# Refining a minibinder against a haloacid dehalogenase domain hydrolase

The binder covers a patch of the target where exposed strands and their neighboring loops lie between two helices. This surface mixes hydrophobic side chains with open backbone groups and a few charges. The target is a haloacid dehalogenase domain-containing protein hydrolase from Desulfobacterales, and the binder is a helical protein of 91 residues.

Target sequence: MIHINIPGAGEKQIHHLVFDYNGTIAIDGVLIPGVREALQSLAGRVACHVITADTFGFVTQQVSDIDCDVVIISPGDQARQKQQFIAALGADQTLCAGNGVNDVLMLKQAAIGIAVLQEEGLAAGALAAADLVVKDILDVFALLDTRERIMATLRN

Starting binder: HELSEEEREKLREARRQYRKYRRSQRVYFRMLKSAYDAGDPIFTQEEMEEEAHLRVEEFRNFIREKYGQKYVDLFQEELNEMLEEFLRIVQ

This is the structural model for those sequences.
Amino acid sequence: MIHINIPGAGEKQIHHLVFDYNGTIAIDGVLIPGVREALQSLAGRVACHVITADTFGFVTQQVSDIDCDVVIISPGDQARQKQQFIAALGADQTLCAGNGVNDVLMLKQAAIGIAVLQEEGLAAGALAAADLVVKDILDVFALLDTRERIMATLRN
Amino acid sequence: HELSEEEREKLREARRQYRKYRRSQRVYFRMLKSAYDAGDPIFTQEEMEEEAHLRVEEFRNFIREKYGQKYVDLFQEELNEMLEEFLRIVQ
Repeated sequence: MIHINIPGAGEKQIHHLVFDYNGTIAIDGVLIPGVREALQSLAGRVACHVITADTFGFVTQQVSDIDCDVVIISPGDQARQKQQFIAALGADQTLCAGNGVNDVLMLKQAAIGIAVLQEEGLAAGALAAADLVVKDILDVFALLDTRERIMATLRN
Repeated sequence: HELSEEEREKLREARRQYRKYRRSQRVYFRMLKSAYDAGDPIFTQEEMEEEAHLRVEEFRNFIREKYGQKYVDLFQEELNEMLEEFLRIVQ
């Protein structure tokens, strides 16, 4: 669990991290350099999840040596499936990151939603739905290590 | 002969992947069932049951491609248990 106290927004107890795969932790299907090591460093502190409509085998090859769950969702209404998965984990205990139109609902519902603006782009709706925007997925992990940055940005 | 050390290591890795996959998909099927019971279903009852078979087949294909058919045969009981669990969740 990672504790984040945000003056004006309350205390967050993050038990789960949920990452979209394509466009968020991967570019052109390949895991972004540094993400593997960052996920490994979080093992035992939080439960990490990668949520995707890609095949299990492809994604798992990228993250097989990490204590990270891979959740495959089916075609059709992916935004709602992602949102409902967050709800099933406990939305108030979840930080998530995404970039696409199908991330909008989960970004809005999570305790902290982070929009990631990288080489595959960021959907305008995802930008509007998120609490924070970063230009590098590795900054998500850096924010979790230096939580004062989250507090300063989100405080009211 | 007994499994080589390399084969034992592959089996340990495959069992770790099985436990991770089963755990994460359990949450997914509980989510599908919860939405269904709340009157706002993502999938029909029949579709949820089809998804359970699909998820088990996906894992079977993963084991076959990464480790080989020998390991699929070794996992037959586990694959059946996983399917039974997912079907039980969705009824």

All structures are predicted, and every binding verdict comes from computation on them, with nothing measured.

Binder helix 1 runs along the target's strand region, the following loop meets target Arg80, and helix 2 reaches target Phe56 and Ser74. Each mutant is built on and compared with the incumbent, the best design so far. Edits come in pairs, so their individual effects can only be inferred. Residues belong to the binder unless labeled as the target's.

## Mutant 1: Arg23Phe/Pro41Gly

Arg23, in helix 1, forms a salt bridge with target Asp69, while the backbone of loop residue Pro41 hydrogen-bonds to target Arg80. The pair is predicted to weaken binding and is discarded.

The complex cannot be modeled reliably, so the new contacts are unknown. Phenylalanine cannot pair with a carboxylate, and glycine may loosen a loop that proline holds in shape.

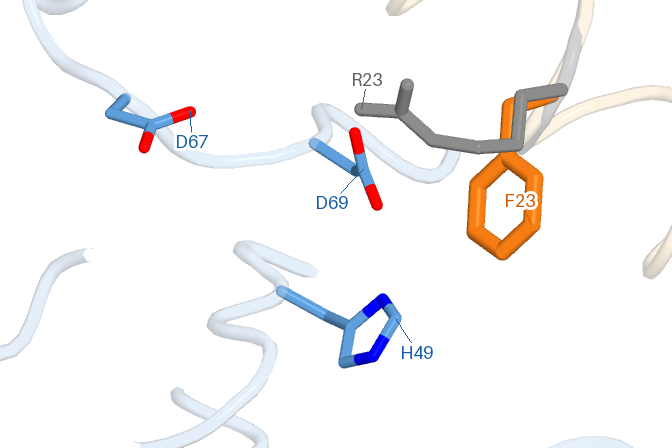
Arg23Phe beside target His49, Asp67 and Asp69, with the old side chain gray, the new one orange and target residues blue. Throughout, dashed lines are the polar contacts of just the one model drawn; the text counts only contacts that most of the models share.

## Mutant 2: Gln17Lys/Met31Phe

In helix 1, Gln17 hydrogen-bonds to the backbone of target Ser64, and Met31 rests against target Gln84 and Ala88. Predicted binding is much weaker, and the starting design stays.

Again, no trustworthy arrangement emerges. A rigid ring may be too bulky where flexible methionine fits, although Lys17 could also be responsible.

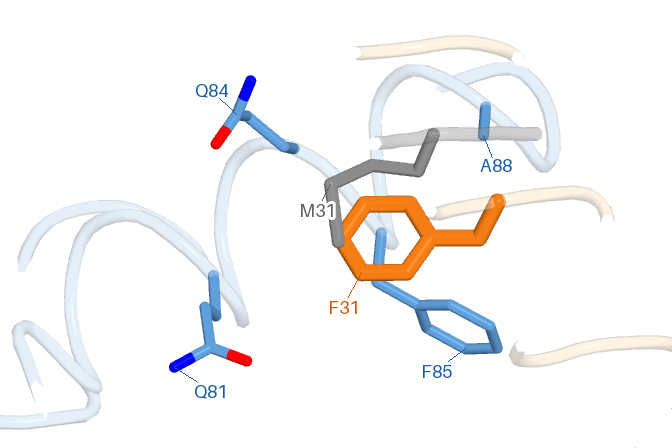
Met31Phe with target Gln81, Gln84, Phe85 and Ala88.

## Mutant 3: Glu51Ile/Lys66Met

In helix 2, Glu51 hydrogen-bonds to target Ser74, and Lys66 grazes target Ser64. These edits are predicted to strengthen binding greatly, and both enter the incumbent.

Ile51 only brushes target Ser74, Met66 lightly meets target Gln61 and Ser64, and Phe43 gains packing against target Gln81. Such modest contacts do not explain so large a gain. Possibly, uncharged side chains cost less to strip of water at the interface rim.

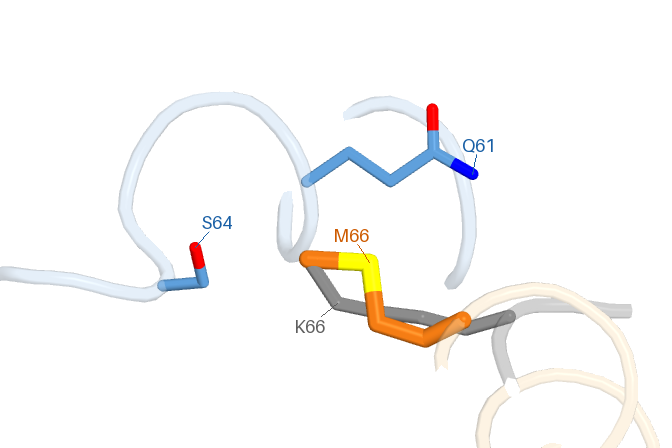
Lys66Met near target Gln61 and Ser64.

## Mutant 4: Val27Asn/Glu58Ile

Val27, in helix 1, sits against target Phe85, while Glu58, in helix 2, makes only glancing contact with target Phe56. Predicted binding is weaker, so neither edit is kept.

Ile58 reaches target Ile72, but Asn27 finds no stable partner. Tyr28 also loses target Val71, and Phe59 loses target Phe56. A polar amide is probably a poor substitute for valine against an aromatic ring.

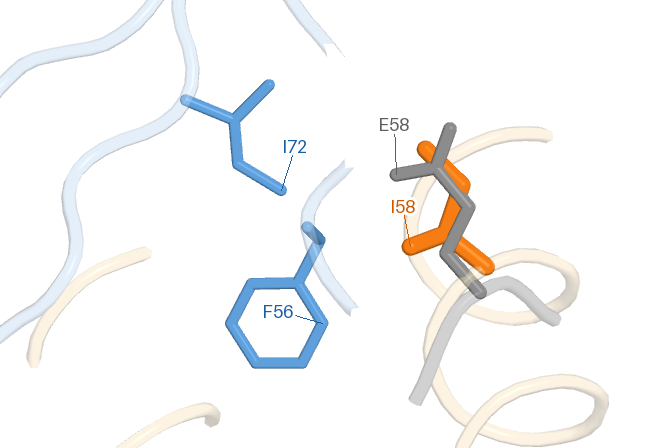
Glu58Ile with target Phe56 and Ile72.

## Mutant 5: Arg23Lys/Arg55Lys

Arg23 pairs with target Asp69. Arg55, in helix 2, packs against target Ile72 and hydrogen-bonds to both its backbone and target Ser74. The two lysines are predicted to weaken binding, leaving the incumbent in place.

Lys23 scarcely reaches target Asp69, and Lys55 keeps only the backbone bond. Glu58 gains a bond to the backbone of target Phe56. Charge alone seems insufficient: lysine lacks arginine's flat head and multiple hydrogen-bonding nitrogens.

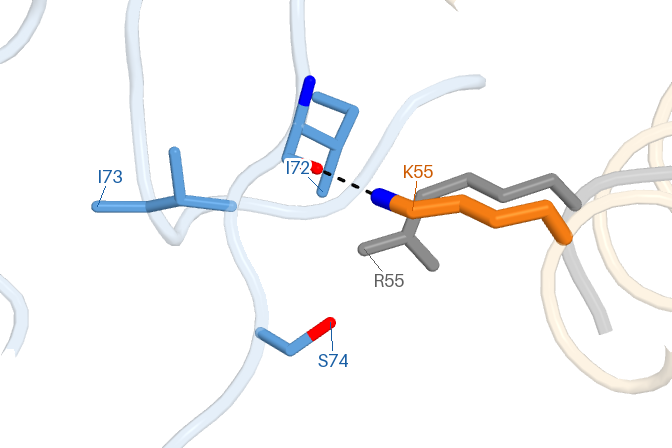
Arg55Lys beside target Ile72, Ile73 and Ser74.

## Mutant 6: Met31Pro/Phe43Tyr

Met31 lies against target Gln81, Gln84 and Ala88, and loop residue Phe43 against target Ser74 and Gln81. Predicted binding is about the same, and the incumbent holds.

Pro31 retains target Gln84 and Ala88, while Tyr43 hydrogen-bonds to target Gln81 and the backbone of target Ser74 and Pro75. Elsewhere, Val27 and Tyr28 gain packing, but Gln25 and Ile42 each lose a contact. The new bonds may merely offset proline's strain on the helix.

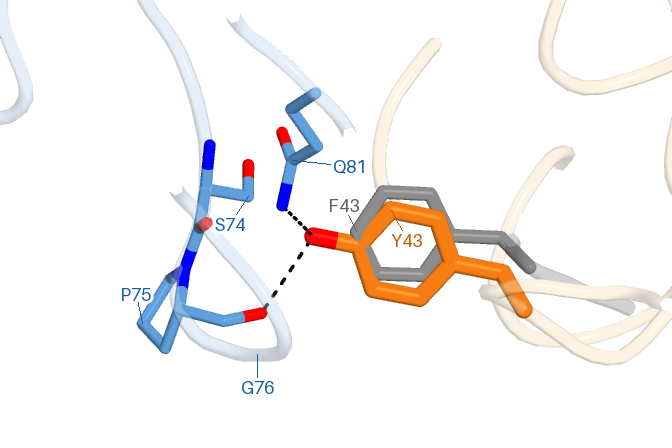
Phe43Tyr with target Ser74, Pro75, Gly76 and Gln81.

## Mutant 7: Gln17Ser/Arg55Val

Gln17 bonds to the backbone of target Ser64, and Arg55 engages target Ile72 and Ser74. Shortening both is predicted to weaken binding sharply, and the mutant is dropped.

Neither new residue holds a lasting contact, and Glu58's added contacts with target Thr55 and Phe56 do not make up for this. Position 55 probably matters more, since valine gives up both packing and hydrogen bonding there.

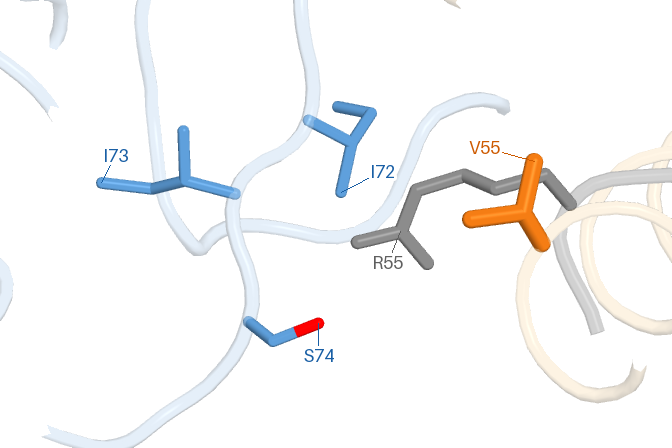
Arg55Val near target Ile72, Ile73 and Ser74.

## Mutant 8: Tyr21His/Glu58Asn

Tyr21, in helix 1, packs against target Phe56, which Glu58 just grazes. Predicted binding hardly moves, so the edits are not adopted.

Both new side chains rest on target Phe56, while Gln25 loses its bond to target Val70 and Tyr28 its contact with target Val71. A smaller ring appears adequate at position 21.

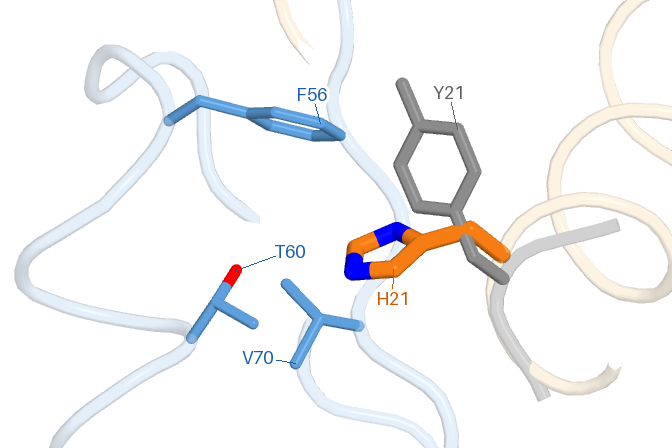
Tyr21His with target Phe56, Thr60 and Val70.

## Mutant 9: Arg16Leu/Phe62Trp

Arg16, in helix 1, bonds to the backbone of target Ser64. Phe62, in helix 2, covers target Phe56 and Thr60. The pair leaves predicted binding essentially unchanged and is set aside.

Leu16 has no persistent contact, while Trp62 keeps both partners and adds target Gly57. Either the changes cancel, or neither matters much.

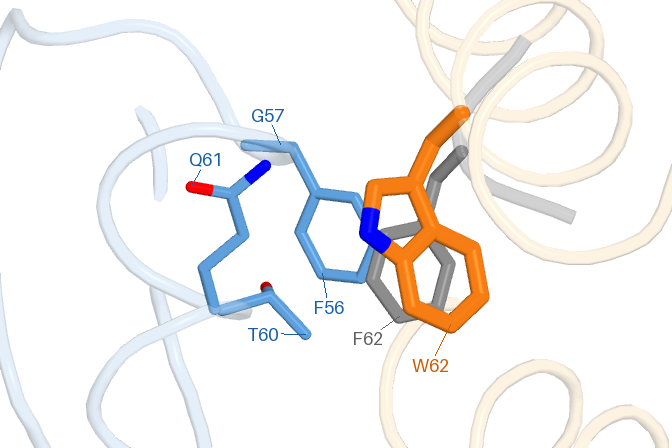
Phe62Trp beside target Phe56, Gly57, Thr60 and Gln61.

## Mutant 10: Glu58Asp/Glu65Arg

These helix 2 glutamates lie at the fringe, Glu58 brushing target Phe56 and Glu65 brushing target Gln61. Predicted binding is similar, and the incumbent remains.

Asp58 packs against target Phe56, while Arg65 skims target Phe56 and Gly57. With no charged partner among these contacts, even a charge reversal seems to matter little.

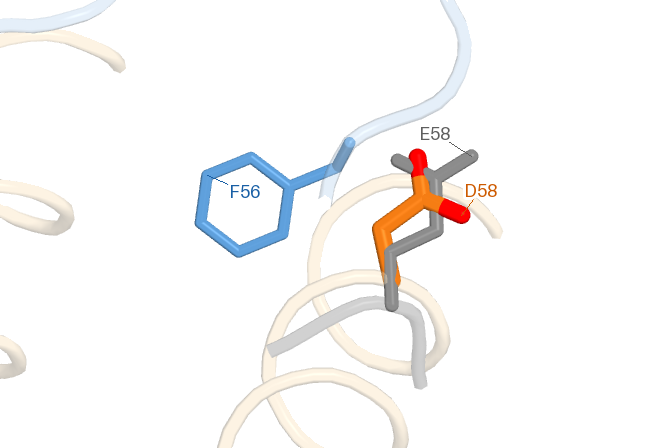
Glu58Asp next to target Phe56.

## Mutant 11: Tyr28Glu/Phe43Ile

Tyr28, in helix 1, packs against target Val71 and Ile73 and hydrogen-bonds to target Ser74 and Gln81. Phe43 leans on those last two residues. Predicted binding is far weaker, and both edits are rejected.

No dependable model of the complex results. Glutamate probably puts a charge against hydrophobic strand residues, while isoleucine lacks the broad face of a ring. Both losses fall on the same patch.

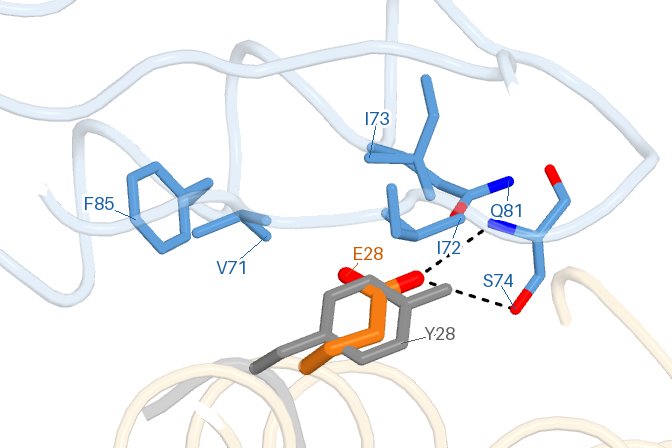
Tyr28Glu with target Val71, Ile73, Ser74, Gln81 and Phe85.

## Mutant 12: Tyr21Phe/Arg55His

Tyr21 rests on target Phe56, and Arg55 packs against target Ile72 while bonding to its backbone and to target Ser74. This combination is predicted to strengthen binding and becomes the incumbent.

Phe21 now also meets target Ile72. His55 gives up the backbone bond but packs against target Ile72 and Ile73 and still bonds to target Ser74. Gln25 shifts its backbone bond from target Val70 to Ile72, while Tyr28 trades packing on target Val71 for Gln81, and Met31 loses target Ala88.

Histidine may suit this spot because, unlike lysine or valine, it preserves both the packing and the serine bond. Phe21 could share the credit.

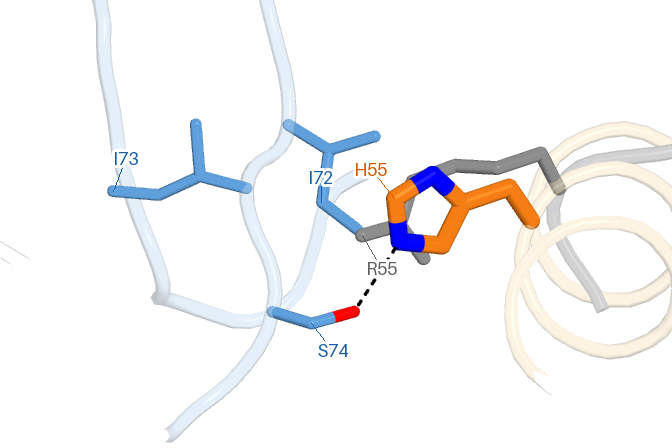
Arg55His beside target Ile72, Ile73 and Ser74.

## Mutant 13: Ala35Arg/Leu79Ile

Ala35, in helix 1, is in faint contact with target Arg80, and Leu79, in helix 3, has no regular target partner. Predicted binding is stronger, so both edits are carried forward.

Arg35 packs against target Gln84, Met31 exchanges target Gln81 for Ala88, and Ile79 stays off the interface. Arg35 also brings a positive charge close to target Arg80, which should be unfavorable. Added packing may outweigh that repulsion, but the contacts only partly explain the gain.

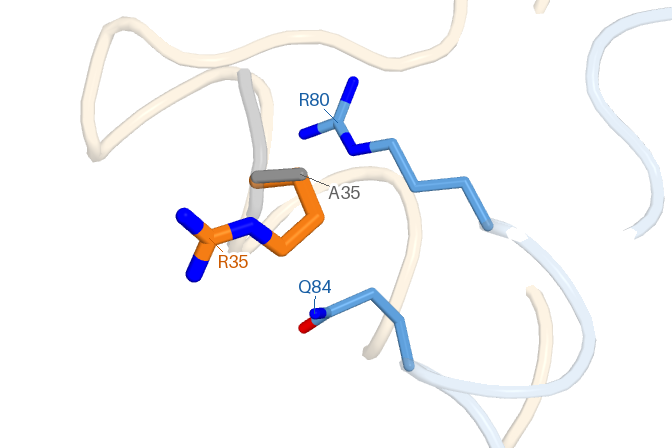
Ala35Arg with target Arg80 and Gln84.

## Mutant 14: Glu58Met/Tyr71Phe

Glu58 lightly touches target Phe56 and Ile72, while Tyr71, in helix 3, makes no consistent target contact. Predicted binding stays level, and neither edit is retained.

Met58 packs against both target residues, and Phe71 remains uninvolved. Extra hydrophobic contact at position 58 apparently adds little.

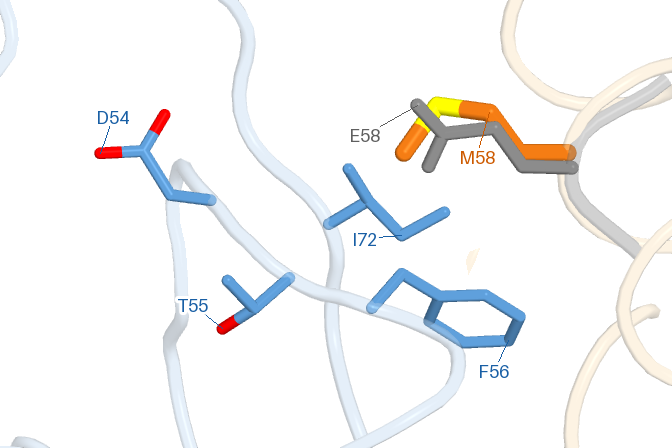
Glu58Met near target Asp54, Thr55, Phe56 and Ile72.

## Mutant 15: Gln17His/Lys20Arg

Gln17 packs against target Ser64 and bonds to its backbone. Lys20, also in helix 1, bonds to the backbone of target Ile66 and Cys68. No clear change in binding is predicted, and the incumbent stands.

His17 keeps only the packing. Arg20 retains the bond to target Ile66 and swaps target Cys68 for a salt bridge with target Asp67, which may balance the lost bonds.

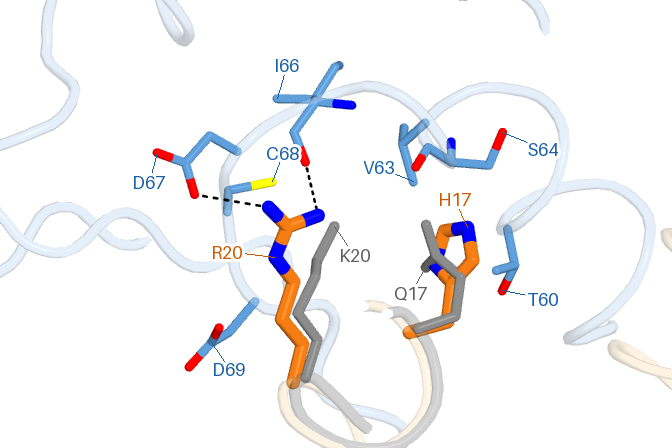
Lys20Arg and Gln17His with target Ser64, Ile66, Asp67 and Cys68.

## Mutant 16: Asp40Gln/Glu58Asn

Loop residue Asp40 holds target Arg80 through a salt bridge and a backbone hydrogen bond, while Glu58 skims target Phe56 and Ile72. The edits are predicted to weaken binding and are discarded.

Gln40 keeps only the backbone bond, Asn58 grazes target Phe56, and Ile42 loses target Gln84. Because Asn58 appeared harmless in mutant 8, the missing salt bridge is the likelier cause.

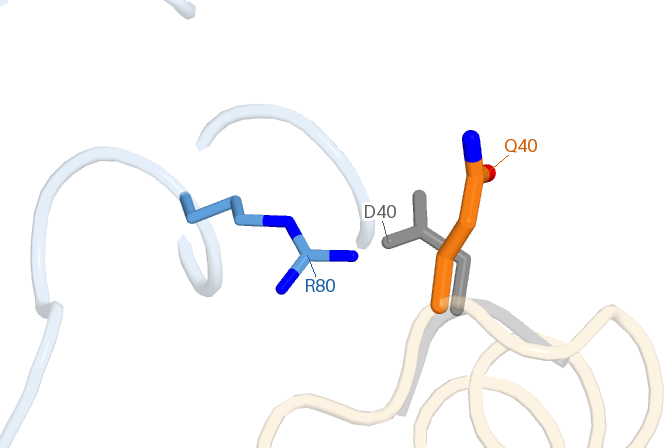
Asp40Gln beside target Arg80.

## The final design

Mutant 13 is the best overall, carrying Tyr21Phe/Ala35Arg/Glu51Ile/Arg55His/Lys66Met/Leu79Ile. Its interface is modeled with confidence, and its predicted binding is much stronger than that of the starting design.

Final binder: HELSEEEREKLREARRQYRKFRRSQRVYFRMLKSRYDAGDPIFTQEEMEEIAHLHVEEFRNFIREMYGQKYVDLFQEEINEMLEEFLRIVQ

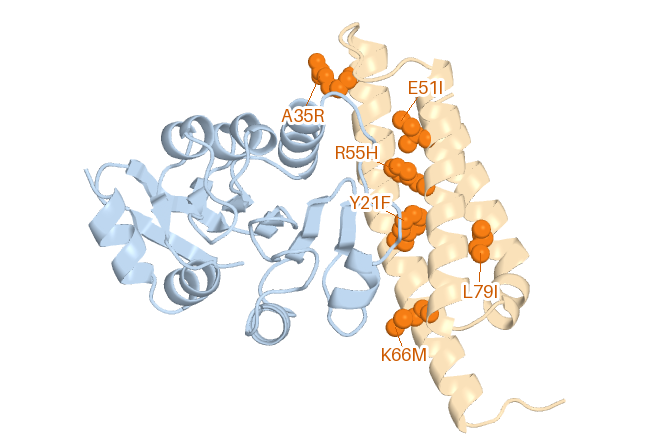
The final complex, with the target pale blue, the binder pale orange and side chains that differ from the start as orange spheres.

## What this target wants

The predictions favor aromatic residues at positions 28 and 43, around target Ile73, Ser74 and Gln81. At 55, they favor a side chain such as histidine that both packs on target Ile72 and bonds to target Ser74. Val27, Met31 and Ile42 cover the adjacent target helix, and Phe62 covers target Thr60 and Gln61.

Favored charge pairs are Arg23 with target Asp67 and Asp69, and Asp40 with target Arg80, while Lys20, Ser24 and Gln25 bond to exposed target backbone. The largest predicted gain comes with uncharged, hydrophobic residues at 51 and 66. Smaller gains accompany Phe21 with His55, and Arg35 with Ile79. Position 58 seems tolerant but offers little.

With the caveat that every edit had a partner, the predictions argue against breaking those charge pairs, placing charge at 28, making 27 polar, crowding 31 with an aromatic ring, or using lysine or valine at 55.